# Reshaping an antibody against ferrous iron transport protein A

The target is ferrous iron transport protein A from Alphaproteobacteria (residues unprefixed): MTMDVSLQDMKPGDSARVVGFAKGERDYRQRLLAMGLTPGAEFSVTRVAPMGDPVEITVRNFTLTLRKAEAAILRAKRT

The starting antibody Fv (heavy chain H: and light chain L:, each numbered sequentially): VH: EVQLLESGGGLVQPGGSLRLSCAASGFTVSSNYMAWVRQAPGKGLEWVSLLSPEGDYKYYADSVKGRFTISRDNSKNTLFLQMNRLRVEDTAVYFCVRYSEGLRKAADLWGRGTLVTVSS VL: DIQMTQSPSTLSASVGDRVTMTCRASQTIFDDLAWYQQKPGKAPKLLIYQASKLASGIPSRFSGSGSGTEFTLTISSLQPDDVATYYCQQTGLDFTFGLGTKVEIK

Predicted structure:
Amino acid sequence: MTMDVSLQDMKPGDSARVVGFAKGERDYRQRLLAMGLTPGAEFSVTRVAPMGDPVEITVRNFTLTLRKAEAAILRAKRT
Amino acid sequence: EVQLLESGGGLVQPGGSLRLSCAASGFTVSSNYMAWVRQAPGKGLEWVSLLSPEGDYKYYADSVKGRFTISRDNSKNTLFLQMNRLRVEDTAVYFCVRYSEGLRKAADLWGRGTLVTVSS
Amino acid sequence: DIQMTQSPSTLSASVGDRVTMTCRASQTIFDDLAWYQQKPGKAPKLLIYQASKLASGIPSRFSGSGSGTEFTLTISSLQPDDVATYYCQQTGLDFTFGLGTKVEIK
């Protein structure tokens, strides 16, 4: 069993599976779910901009760009 | 008064090296995102390099990666750009720039620029 | 890299005209866009940040709008002092500039 990590703490090249969402803005969770970042989804981090905002990830061959605040609430387990 | 002042530009042959300096006053370089932006004569602006505060993360445009190195000296409150293996295409005015986190990483402070000419 | 396409490359208008120029990003940059004004022989000056927010000391005739991939800079009533080249810059994943829009008075 590995500890959950926040997407905001991941580096380019890291891969993980979504396990859930931290407490925070309801709108952020809804946006992440709408983008396909549902529990069990696998993703990899491709770029992290200066100041950690935004973060670019790949999910099922789609590229998504997330705000720092969105990245902060996504909980994942490294794969 | 908040200012950036570039120096160290000049004429250099292809393959040569040059180090640009940017002296800051009125704020602390190590607490800010600092960058270099260049403009070739008669051309547009091109982002070159960025240095993060305190963590020393360095970012480079593909056109200069492996040849240019951004750095700072905190005791002198000065940003540097070491330029190696210079090419004619590097000819430009080089601006020292401060990016502001509060302005969504917009560049709110620019120096006057220093001219680098790479020519045989 | 995210490409920034500005149009038009040159724009001529009369004093008092409403002037609009555009900037398009090759992928979404949210509202991470800045606009700069540059006069010949001078460093650029920040006009707009976060797509639509007016920088300190900038006249209110300047405004910005847009999000995602399409952005505009508007000068509501062109003044002689506004003759310059205007650049957009994405300030998200990387820091690329558009090629500029040169504004002239006819």

Every structure and binding effect here is computed, so each is a plausible estimate and none is a measurement.

## H:Y33→F + L:D31→E + L:L93→Y

H:Y33 touches P50 and hydrogen-bonds to the M51 backbone, L:D31 pairs with R67, and L:L93 lies against R47, P54 and E56. What happens when all three change?

Prediction: Computed binding goes down, and no reliable complex emerges. Losing the H:Y33 hydroxyl may matter, but the effects cannot be separated.

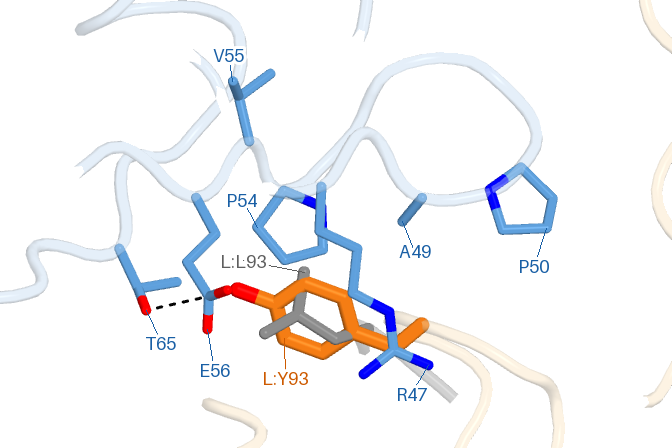
L:L93→Y near R47, P54 and E56, with the old side chain gray, the new orange and target residues blue. The close-ups each come from a single predicted structure, whose polar contacts are dashed; the text goes by what most predictions agree on, which may be fewer bonds.

## H:E101→L

H:E101 rests against M51. How does leucine fare beside this methionine?

Prediction: It is expected to reduce affinity. Without a dependable pose, contacts cannot explain why.

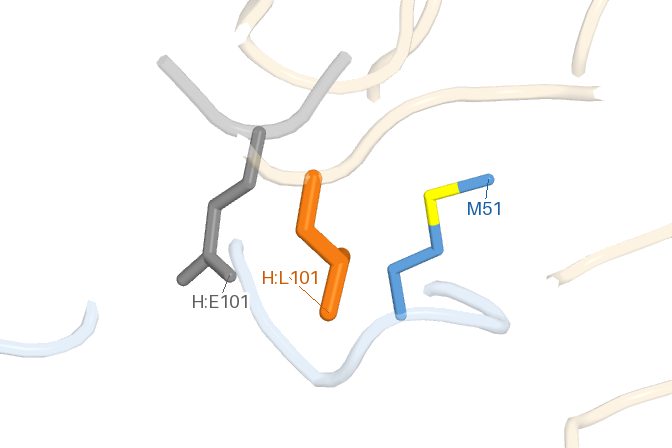
H:E101→L beside M51.

## L:L93→W

L:L93 meets R47, P54 and E56, and its backbone hydrogen-bonds to R47. What does tryptophan do here?

Prediction: Computed binding goes up, and this variant becomes the parent sequence. The hydrogen bond disappears, but the ring adds A49 and V55, so broader coverage probably helps. Elsewhere, H:E101 gains a salt bridge to K68 while H:Y33 loses its bond to M51.

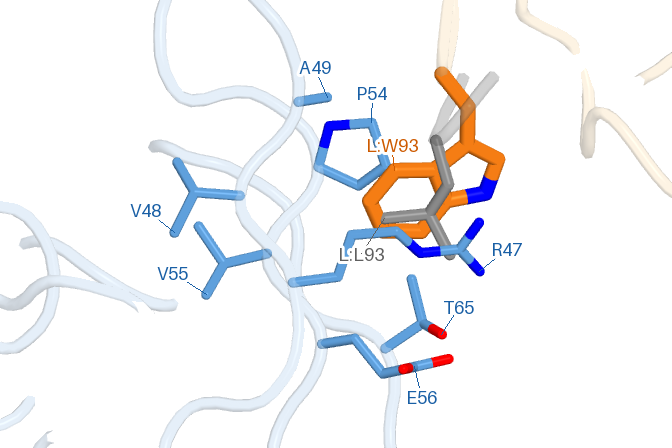
L:L93→W among R47, A49, P54, V55 and E56.

## H:Y57→R + L:D32→L

H:Y57 has no stable contact, while L:D32 forms a salt bridge with R67. What follows from adding one charge and removing another?

Prediction: The pair is expected to enhance affinity and is kept. H:R57 hydrogen-bonds to the P50 backbone, and L:L32 meets D53. Removing an acid near D53 may relieve repulsion, though either replacement could be responsible.

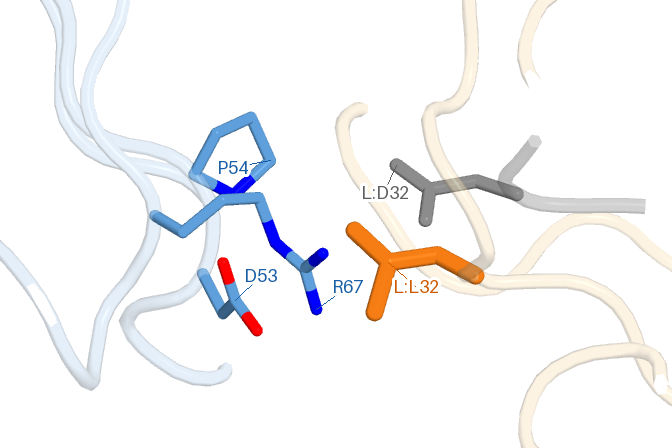
L:D32→L near D53, P54 and R67.

## L:G92→L

L:G92 only grazes A49, P50, D53 and P54. What if it acquires a side chain?

Prediction: Computed binding drops sharply. Leucine reaches P54, but H:Y99 loses M51 and L:L32 loses D53, suggesting that its bulk displaces neighboring contacts.

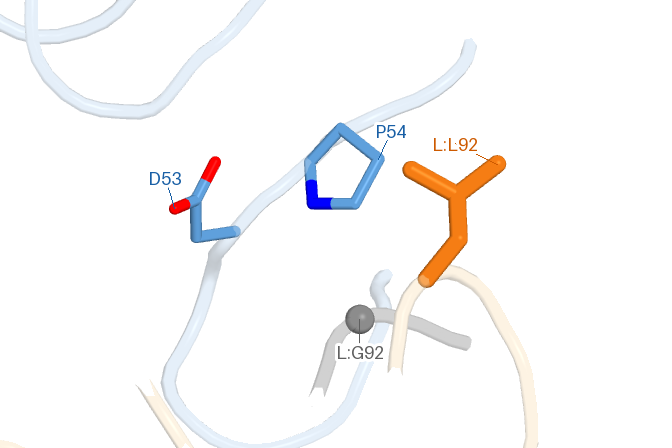
L:G92→L beside D53 and P54.

## H:Y33→L + L:W93→D

H:Y33 now bonds to the P50 backbone and touches M51, while L:W93 covers R47–A49 and P54–E56. How do leucine and aspartate compare?

Prediction: A large loss of affinity is expected, with no convincing pose. Leucine lacks the hydroxyl, and aspartate probably trades broad packing for repulsion from E56.

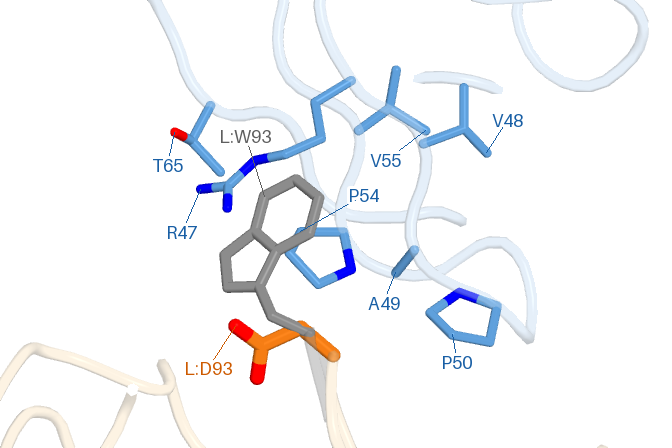
L:W93→D overlaid on the parent's pose, near R47, A49 and P54.

## H:R57→F + H:Y99→N + L:D31→L

H:R57 bonds to the P50 backbone, H:Y99 touches M51, and L:D31 pairs with R67. What comes of changing their polarity?

Prediction: Computed binding falls steeply, and the complex is uncertain. Phenylalanine and leucine side chains cannot supply the hydrogen bond or salt bridge, which plausibly contributes.

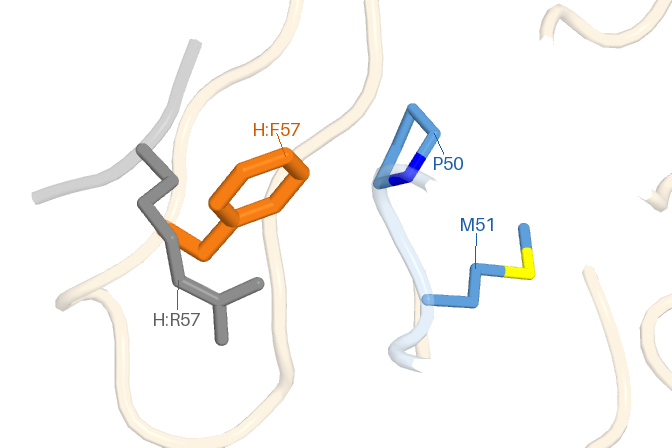
H:R57→F near P50 and M51.

## H:Y33→W + H:E101→L + L:F30→L

H:Y33 engages P50 and M51, H:E101 now lacks a steady partner, and L:F30 touches P54, T65 and R67. How does this hydrophobic trio fare?

Prediction: It is expected to reduce affinity greatly. Both new heavy-chain residues touch M51, but H:W33 and H:R57 lack the P50 hydrogen bonds, and L:L30 misses P54. New bonds from H:K105 to the target backbone apparently do not compensate.

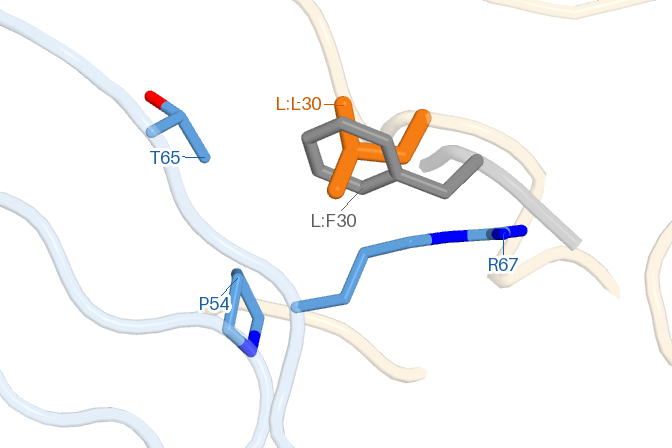
L:F30→L beside P54, T65 and R67.

## L:T91→H + L:G92→T

L:T91 brushes M51 and D53, and L:G92 skims the same loop. What do histidine and threonine bring?

Prediction: Computed binding rises, and both join the parent sequence. L:H91 scarcely reaches D53, while L:T92 settles against P54. Threonine may fit where the larger leucine disturbs its neighbors, although its contribution is not isolated.

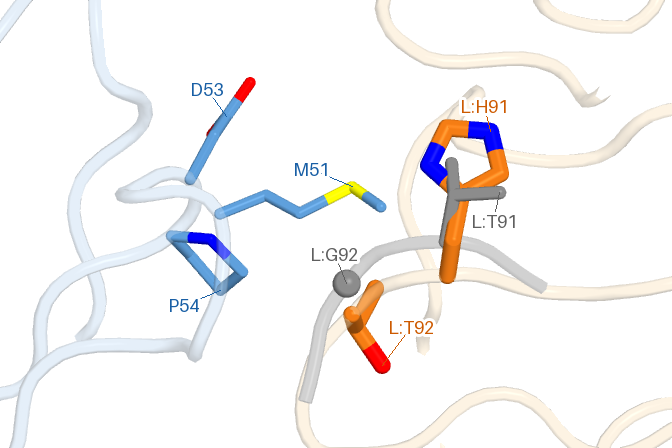
L:T91→H + L:G92→T near M51, D53 and P54.

## H:Y33→M + H:R57→W + L:D31→Q

H:Y33 and H:R57 both bond to the P50 backbone, and L:D31 pairs with R67. Which way do these replacements move things?

Prediction: Computed binding goes far down. H:M33 still touches M51, H:W57 merely grazes K11, and L:Q31 hydrogen-bonds to R67. The likely cost is two backbone bonds and a charge pair.

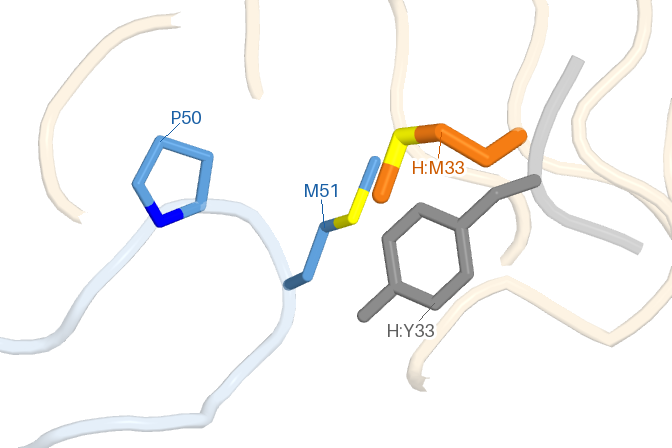
H:Y33→M beside P50 and M51.

## H:Y99→Q + L:W93→V

H:Y99 leans on M51, and L:W93 spans R47–A49 and P54–E56. What happens with smaller side chains?

Prediction: Expected affinity is much lower, and no trustworthy pose appears. Lost aromatic packing is a reasonable explanation.

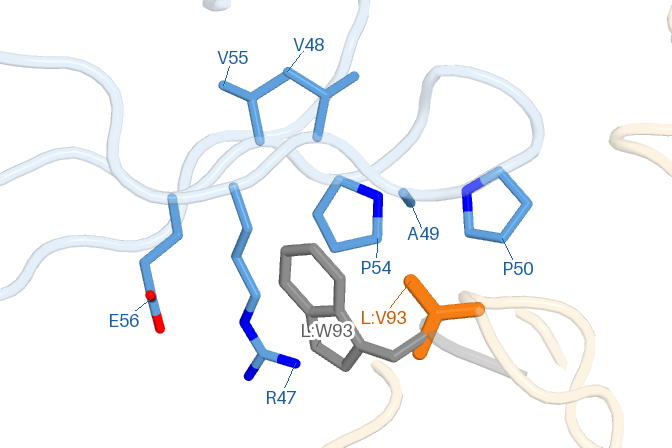
L:W93→V overlaid on the parent's pose, near R47, P54 and E56.

## H:S52→R + H:E54→S + L:D31→E

Neither H:S52 nor H:E54 holds a steady contact, while L:D31 pairs with R67. What does redistributing charge do?

Prediction: The variant is expected to enhance affinity and becomes the parent sequence. H:R52 forms a salt bridge with D9 and bonds to the backbones of Q8, A49 and P50. H:S54 stays free, and L:E31 retains R67. The backbone bonds of H:Y33 and H:R57 move to M51 and D9, respectively. This network plausibly explains the gain, though no replacement is tested alone.

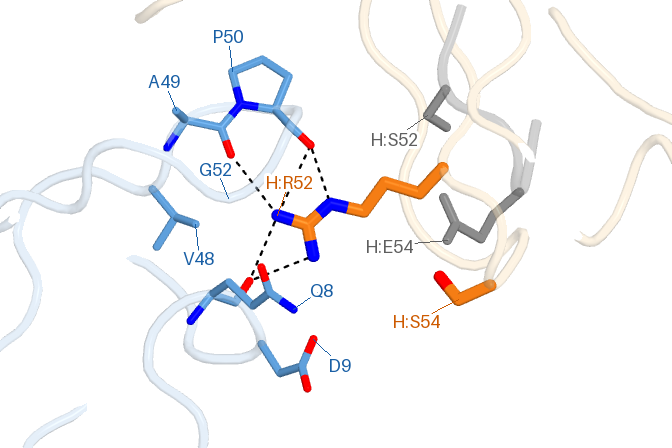
H:S52→R + H:E54→S near Q8, D9, A49 and P50.

## H:R52→Y + L:T92→S + L:F95→L

H:R52 links Q8 and D9 with A49 and P50, L:T92 touches P54, and L:F95 covers P50 and M51. How does the interface respond?

Prediction: Computed binding declines. H:Y52 holds only P50, L:S92 makes glancing contacts, and L:L95 keeps only M51. Each loss may contribute.

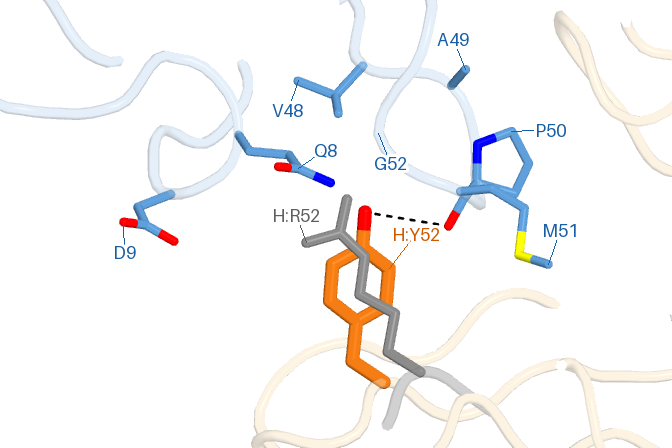
H:R52→Y near Q8, D9 and P50.

## H:Y59→K + H:K105→R + L:T92→V

H:Y59 rests on P50, H:K105 touches M51 near the like-charged K68, and L:T92 meets P54. What should we expect here?

Prediction: Computed binding goes down substantially. H:K59 and L:V92 keep those partners, but H:R105 disengages. H:R52 also loses Q8 and D9, and H:Y33 its hydrogen bond, so the damage may be partly indirect.

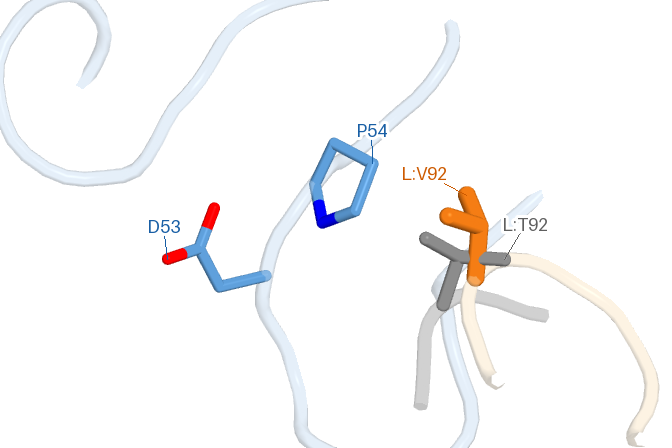
L:T92→V beside D53 and P54.

## H:R57→M + H:Y99→L

H:R57 bonds to the D9 and M10 backbones and touches K11, while H:Y99 contacts M51. How do methionine and leucine serve?

Prediction: They are expected to reduce affinity markedly. Contact with K11 and M51 survives, but the hydrogen bonds from H:R57 and H:Y33 vanish, suggesting that packing alone is insufficient.

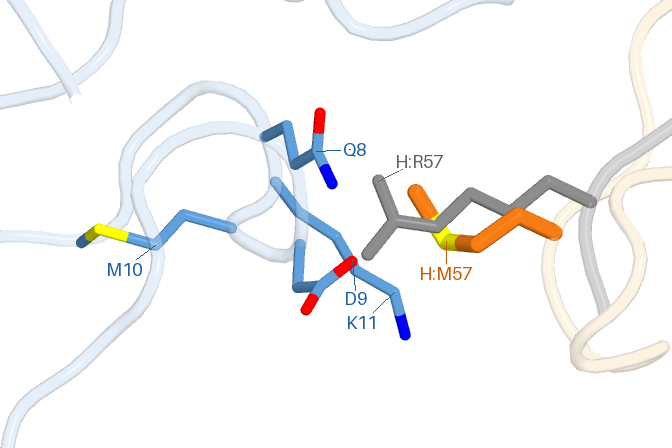
H:R57→M near D9, M10 and K11.

## What this target wants

The best design carries H:S52→R + H:E54→S + H:Y57→R + L:D31→E + L:D32→L + L:T91→H + L:G92→T + L:L93→W. Its modelled interface is confident, and its computed binding is far above that of the start.

Its sequence: VH: EVQLLESGGGLVQPGGSLRLSCAASGFTVSSNYMAWVRQAPGKGLEWVSLLRPSGDRKYYADSVKGRFTISRDNSKNTLFLQMNRLRVEDTAVYFCVRYSEGLRKAADLWGRGTLVTVSS VL: DIQMTQSPSTLSASVGDRVTMTCRASQTIFELLAWYQQKPGKAPKLLIYQASKLASGIPSRFSGSGSGTEFTLTISSLQPDDVATYYCQQHTWDFTFGLGTKVEIK

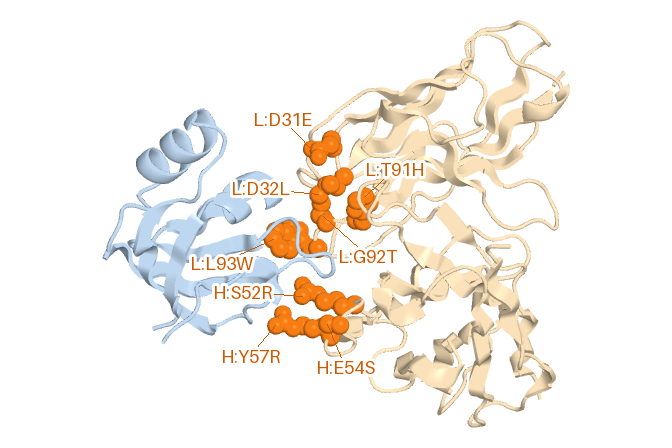
The final complex, with the target pale blue, the binder pale orange and replaced side chains as orange spheres.

The predictions favor aromatic packing around the target's A49–P54 loop. Tryptophan at L:93, the only replacement shown to help alone, covers the loop's ends and adjoining strands. H:Y33, H:Y59, H:Y99 and L:F95 surround P50 and M51, while L:F30 and a modest threonine at L:92 meet P54.

They also favor specific polar partners: arginines at H:52 and H:57 for D9 and nearby backbone, a tyrosine at H:33 that can hydrogen-bond, and an acid at L:31 facing R67, with leucine accepted at L:32.

They argue against shrinking the aromatics, putting leucine at L:92, or exchanging those polar partners for hydrophobic ones. Most of these lessons come from combined replacements, so they are firmer as a pattern than for any single position.